Q: A tryptophan on a helix sits amid the binding site of this target, a DUF3283 family protein from Vibrio ostreicida. How does the starting nanobody meet it?

Target sequence: MSINLSRLAANEKNKIELDKRASFLVWKLREAKTGPDEIEQQAAKINDDGERTLFLESVAKYKRVMGVA

Starting nanobody: QVQLVESGGGSVQAGGSLRLSCAASGKLDSGYMLGWFRQAPGKEREGVAALFVKDGGTYYADSVKGRFTVSLDNAKNTVYLQMNSLKPEDTALYYCAAMRILRDSSGEEYAITYWGQGTQVTVSA

Backbone model:
């Protein structure tokens, strides 16, 4: 597990970045037009399955918080 | 409540630069996400750029990445959008916006967005 310290630090940075990207995406969905598949397009750019799942979970969270269907 | 007032719009030739300003009446604490949106004639409004006050992180639409820079002067409570290498496609009414997530008395989170009135940017071929 010691080799995970450097990976854990990068993982936390990635989680914060994914959460911020999800927040801005949902804010755009609430306040402006986005492409009809922009969630899918942004999720598809995320190669790691775990990170993609976290991104989509953050999108769902911000949809609820911001009142977006 | 925050009031936002944009300025700095105008007419410029393609390839030129403009800097938009957005003065806020209230304090923009670390809970805010700040943004610039634009609406071209006959089109739907779109998001252009965002800045997270908490850590200064910035995000851009693909169409402006590398050309536009969003920034915040905390001392002046003013958000800027530096627009370089302008194209006719950038012609639009530009709006400053500030979003904050708040918590009601039951502990449920909700979002509020404050909007400016907009400033016109026109880019001639």
């Amino acid at each position: 597990m010691s080799i995970n310290l450097s990976r854990l630090a990068a993982n936390e940075k990635n989680k914060i970045e994914l959460d911020k990207r999800a927040s801005f995406l949902v804010w755009k969905l609430r306040e402006a037009k986005t492409g009809p598949d922009e969630i899918e397009q942004q999720a598809a750019k995320i190669n790691d399955d775990g990170e993609r799942t976290l991104f989509l979970e953050s999108v769902a969270k911000y949809k609820r918080v911001m009142g977006v269907a | 409540q925050v009031q936002l007032v944009e300025s700095g719009g105008g007419s410029v030739q393609a390839g030129g630069s403009l800097r938009l300003s957005c003065a806020a009446s209230g304090k923009l604490d670390s809970g805010y996400m700040l943004g610039w949106f634009r609406q071209a004639p006959g089109k739907e409004r779109e998001g252009v750029a965002a800045l997270f006050v908490k850590d200064g992180g910035t995000y851009y639409a693909d169409s402006v990445k590398g050309r536009f820079t969003v920034s915040l002067d905390n001392a002046k409570n003013t958000v800027y959008l530096q627009m370089n290498s302008l194209k006719p496609e950038d012609t639009a009414l530009y709006y400053c916006a500030a979003m904050r997530i708040l918590r009601d008395s039951s502990g449920e989170e909700y979002a509020i967005t404050y909007w400016g009135q907009g400033t016109q940017v026109t880019v001639s071929a």

A: Every structure and outcome here comes from computation, not experiment. With each chain numbered sequentially, not by an antibody scheme, the target's Trp27 lies against the binder's Met33, Phe37, Ala97, Met99 and Thr113. CDR2 covers the target's Glu17, Lys20 and Phe24, while CDR3 reaches its Tyr62, Val65 and Met66. Each step changes the incumbent, the best binder so far.

Q: In CDR3, Thr113 touches and hydrogen-bonds to the target's Trp27 and Glu31. What does T113D do?

A: Predicted binding is far weaker, and no reliable pose emerges. Aspartate probably suffers from bringing a negative charge beside Glu31.

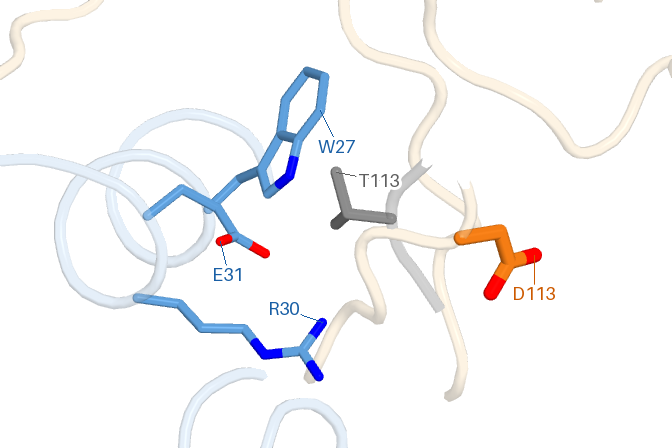
T113D overlaid on the incumbent's pose, with the old side chain gray, the new one orange, and target Trp27, Arg30 and Glu31 blue. These views use one predicted model apiece and draw its polar contacts as dashes; only those that persist from model to model count as bonds in the text.

Q: Gly57 in CDR2 only grazes the target's Lys20. What about G57S?

A: It ranks higher and becomes the incumbent. Serine hydrogen-bonds to Lys20, while the binder's Tyr59 gives up its own bond to that lysine. The new hydroxyl may be the better-placed partner.

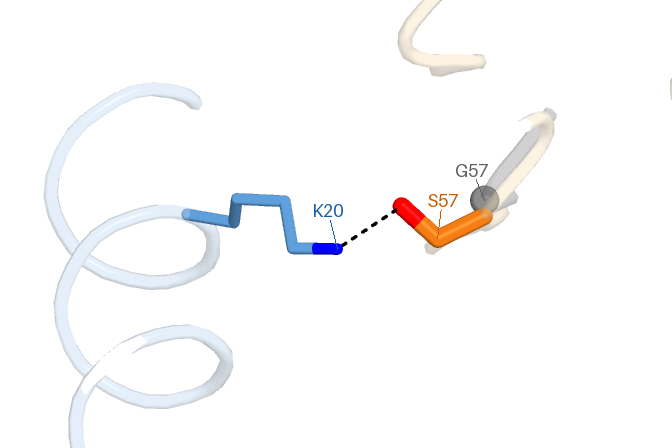
G57S beside target Lys20.

Q: Met99 in CDR3 now rests on the target's Trp27. How does M99I fare?

A: Predicted affinity is lower. Isoleucine touches both Trp27 and the target's Met66, but hydrogen bonds shift elsewhere, and the binder's Arg45 loses its backbone bond to target Lys33. Branching near the backbone may alter how the binder sits.

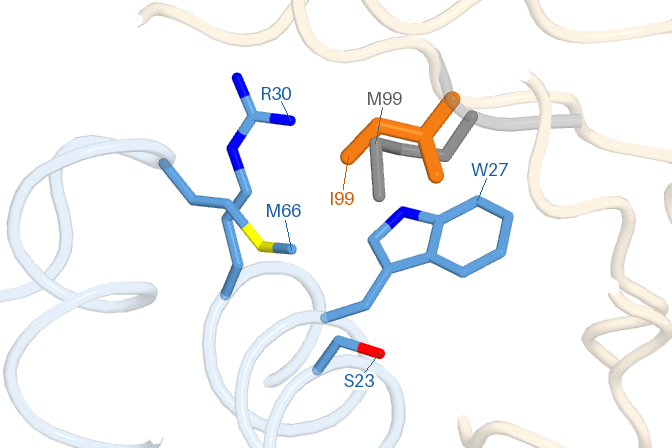
M99I with target Ser23, Trp27, Arg30 and Met66.

Q: Tyr59 in CDR2 lies across the target's Glu17, Lys20, Arg21 and Phe24, hydrogen-bonding to Glu17. And Y59N?

A: That ranks lower. The binder adopts a different pose, with Asn59 bonding to the backbone of target Arg64 and Val65 and touching Val65, Met66 and Gly67. Losing the broad ring plausibly removes an anchor of the earlier pose.

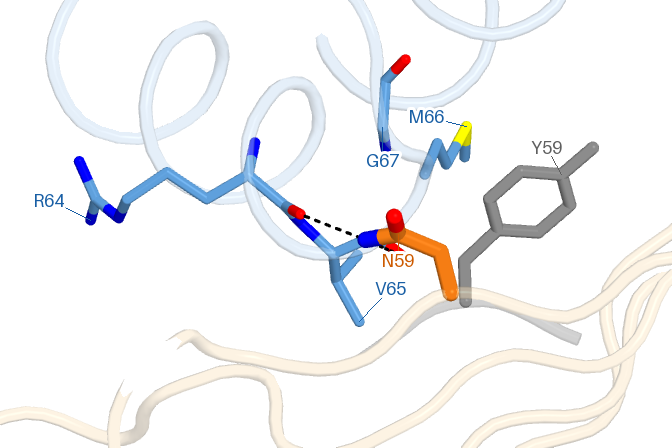
Y59N near target Arg64, Val65, Met66 and Gly67, with the incumbent overlaid on the variant's pose.

Q: Phe52, also in CDR2, contacts the target's Lys20 and Ser23. What happens with F52P?

A: Predicted binding is much weaker, with no dependable placement of the binder. Proline removes the ring and constrains the backbone, and either could unsettle CDR2.

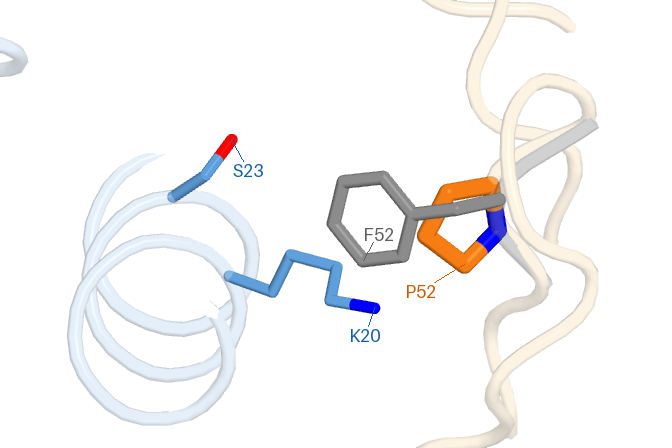
F52P on the incumbent's pose, by target Lys20 and Ser23.

Q: Ala98 in CDR3 hardly reaches the target's Trp27. What comes of A98E?

A: It ranks far lower, and the pose is uncertain. So slight a contact explains little, though a long, charged side chain may disrupt the base of the loop.

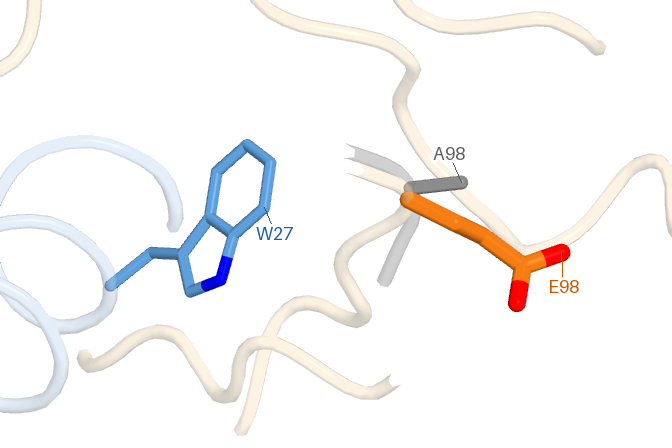
A98E on the incumbent's pose, near target Trp27.

Q: What if T113I replaces the threonine that bonds to the target's Trp27 and Glu31?

A: Predicted affinity is about the same, so the incumbent keeps threonine. Isoleucine loses both hydrogen bonds but lies against the target's Trp27 and Arg30. Those bonds seem replaceable, perhaps by nonpolar contact, which suggests that aspartate's trouble is its charge.

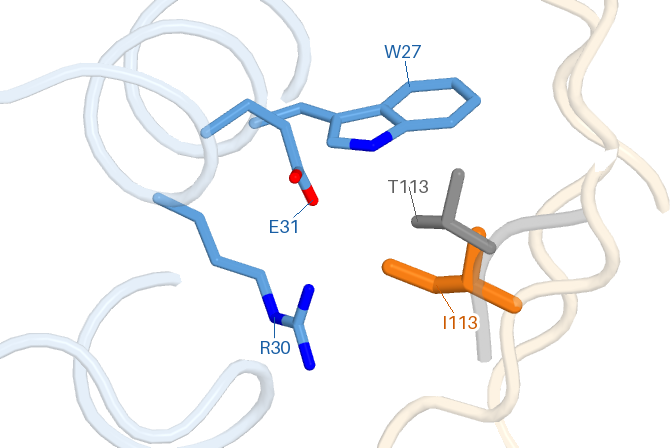
T113I with target Trp27, Arg30 and Glu31.

Q: Ala50 in CDR2 sits against the target's Phe24. How does A50F compare?

A: It ranks far lower and yields no trustworthy pose. The space against Phe24 probably fits a methyl group but not a second ring.

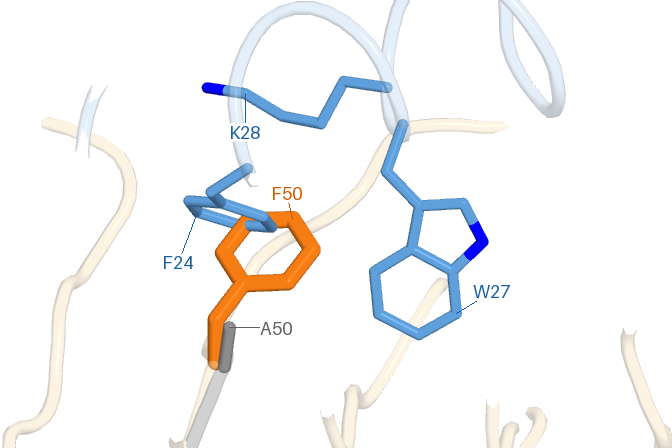
A50F on the incumbent's pose, with target Phe24, Trp27 and Lys28.

Q: Back at Tyr59, with its hydrogen bond to the target's Glu17, what does Y59F do?

A: The ranking is essentially unchanged, and tyrosine stays. Phenylalanine lacks that bond but still covers the target's Glu17, Lys20, Arg21 and Phe24. Set beside Y59N, this suggests that the ring matters more than the hydroxyl.

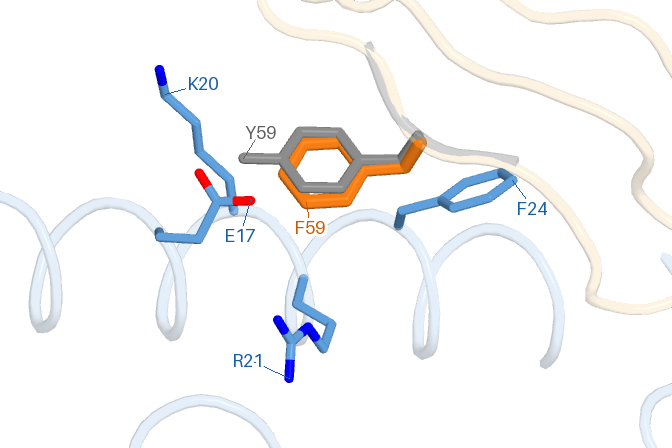
Y59F with target Glu17, Lys20, Arg21 and Phe24.

Q: And M99A, at the methionine touching the target's Trp27?

A: Predicted binding is weaker. Alanine still reaches Trp27, and the binder's Phe37 gains contact with target Lys28, so the contacts offer no clear explanation. A methyl group may leave space unfilled.

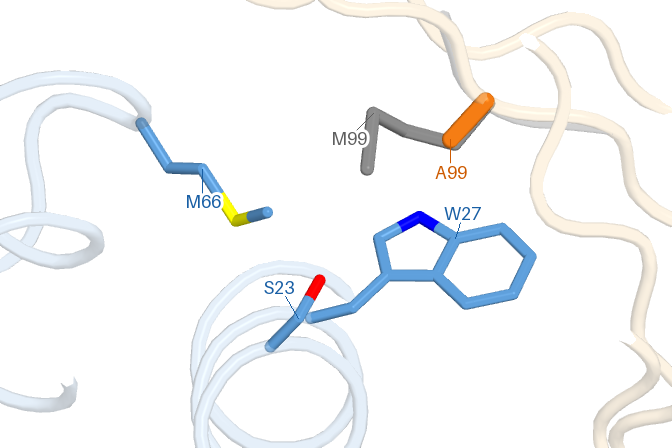
M99A with target Ser23, Trp27 and Met66.

Q: Glu109 in CDR3 leans on the target's Val65. What about E109P?

A: It ranks about level and is not carried forward. Proline touches Val65 too, so the charge here appears dispensable.

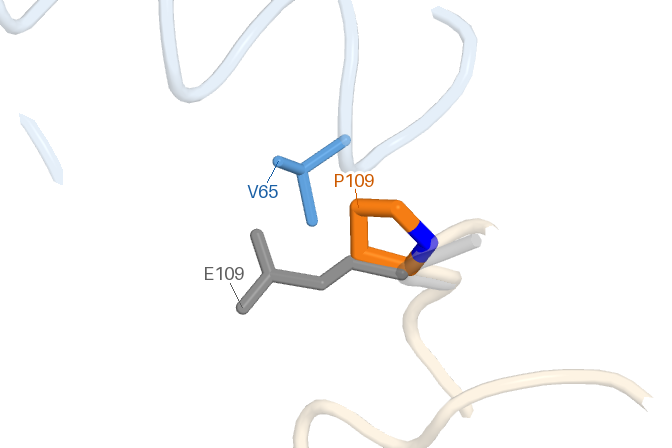
E109P beside target Val65.

Q: F52V+T113S changes the ring on the target's Lys20 and Ser23 along with the threonine on its Trp27 and Glu31. How does this step go?

A: Predicted affinity is lower. Valine keeps only Lys20, and serine keeps only the hydrogen bond to Trp27, although the binder's Arg45 gains a salt bridge to Glu31. Thinner packing is a likely cause, but neither change can be singled out.

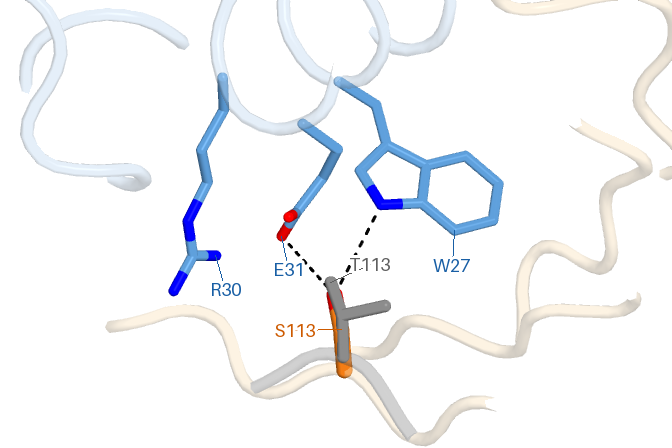
T113S with target Trp27, Arg30 and Glu31.

Q: Ala50 touches the target's Phe24, and Ser57 bonds to its Lys20. What does A50I+S57W give?

A: Much weaker predicted binding. Isoleucine touches the target's Phe24 and Trp27, and tryptophan spreads over its Lys13, Glu17 and Lys20. Meanwhile the binder's Met33 loses target Phe24, Phe52 loses target Ser23, and Tyr59 loses its bond to Glu17. Bulk at either position may push neighbours out of place.

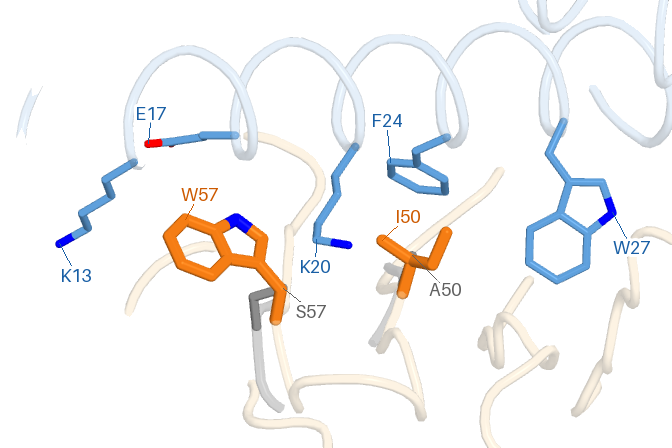
A50I+S57W with target Lys13, Glu17, Lys20, Phe24 and Trp27.

Q: Asp55 in CDR2 forms a salt bridge with the target's Lys20. And D55E?

A: Predicted binding is stronger, and this change joins G57S in the incumbent. Glutamate keeps the bridge and also nestles against the target's Ile16 and Lys20, while the binder's Ser57 loses its bond to that lysine. The extra methylene probably gives the charge a more comfortable reach.

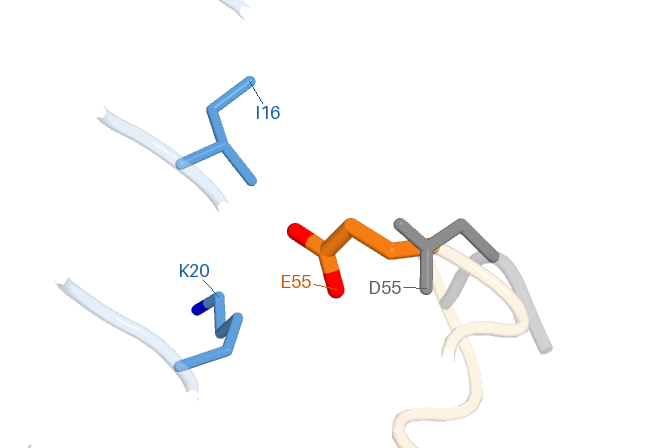
D55E with target Ile16 and Lys20.

Q: In CDR3, Met99 contacts the target's Trp27, and Ile101 its Tyr62 and Val65. What happens with M99N+I101F?

A: The pair ranks higher and is carried forward. Asparagine still touches Trp27, while phenylalanine spans the target's Tyr62, Val65 and Met66. The binder's Ala111 trades its Met66 contact for a backbone hydrogen bond with Val65. The ring may fill this nonpolar patch better, but no variant separates the two changes.

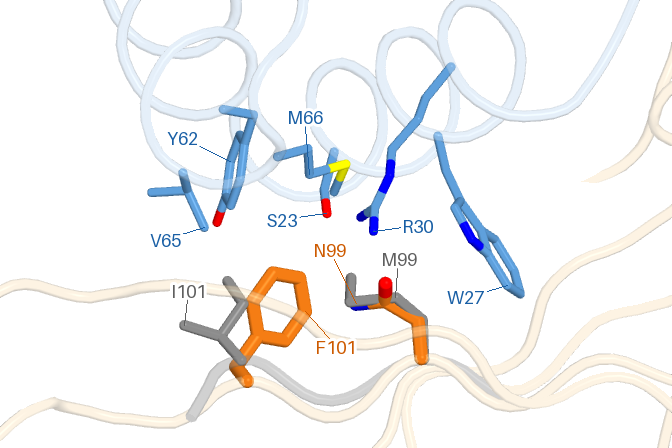
M99N+I101F with target Ser23, Trp27, Arg30, Tyr62, Val65 and Met66.

Q: Leu34 in CDR1 just brushes the target's Trp27, as Tyr110 in CDR3 does its Val65. How does L34V+Y110A fare?

A: It ranks lower. Both new residues remain marginal to the interface, so the contacts do not account for it. One or both of the larger side chains may support the binder's own shape.

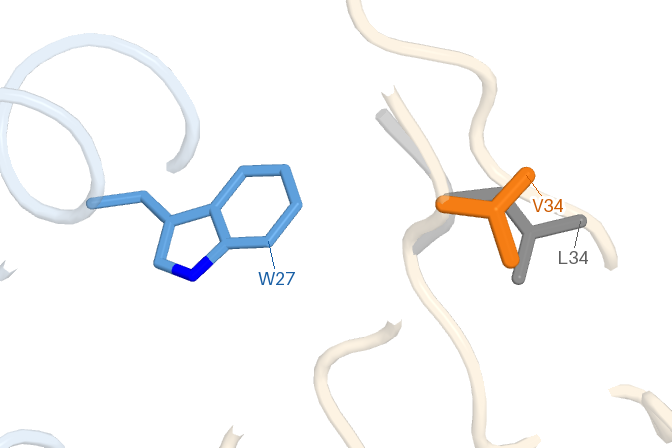
L34V near target Trp27.

Q: With Ala50 against the target's Phe24 and Glu109 against its Val65, what about A50Y+E109I?

A: Predicted affinity is far lower, and no pose is convincing. Crowding by tyrosine is the likelier cause, since A50F alone behaves similarly and position 109 tolerates proline, though this step cannot prove it.

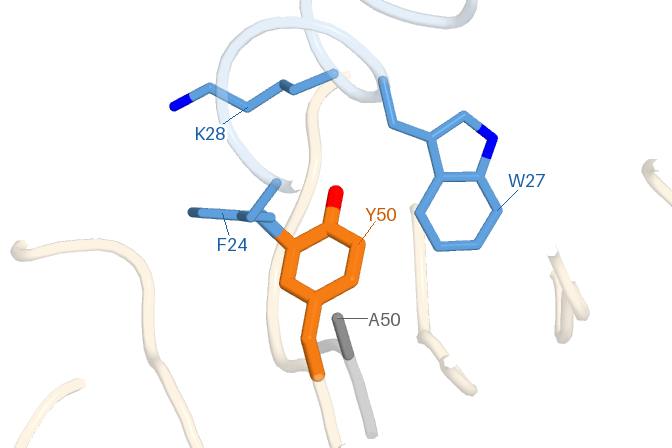
A50Y on the incumbent's pose, with target Phe24, Trp27 and Lys28.

Q: Which design ranks highest overall?

A: The one carrying D55E+G57S+M99N+I101F. It ranks far higher than the start, and its interface is predicted with confidence.

Final sequence: QVQLVESGGGSVQAGGSLRLSCAASGKLDSGYMLGWFRQAPGKEREGVAALFVKEGSTYYADSVKGRFTVSLDNAKNTVYLQMNSLKPEDTALYYCAANRFLRDSSGEEYAITYWGQGTQVTVSA

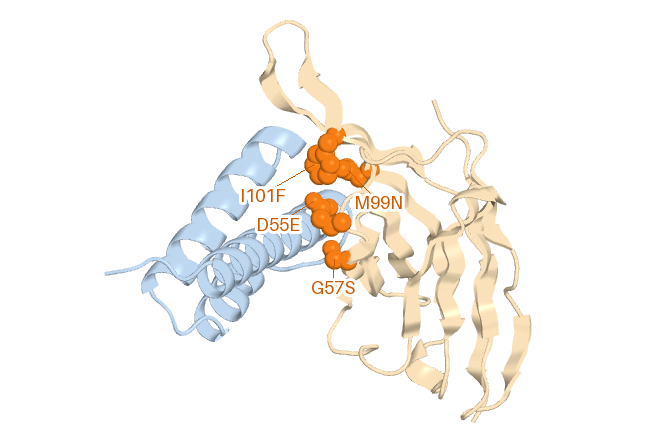
The whole final complex, target pale blue and binder pale orange, with side chains that differ from the start as orange spheres.

Q: What does this target want from a binder?

A: The predictions favor enclosing the target's Trp27 with the binder's Met33, Phe37, Ala97 and positions 99 and 113. Threonine or isoleucine suits 113. At 99, methionine outranks isoleucine and alanine, while asparagine is seen only alongside Phe101, whose ring covers the target's Tyr62, Val65 and Met66. The framework's Glu44 and Arg45 engage target Lys33, and its Asp62 pairs with target Lys45.

In CDR2, they favor glutamate at 55 to pair with the target's Lys20, serine over glycine at 57, aromatic rings at 52 and 59, and a small alanine at 50 against target Phe24. They argue against bulk at 50, proline at 52, and acidic side chains at 98 or 113.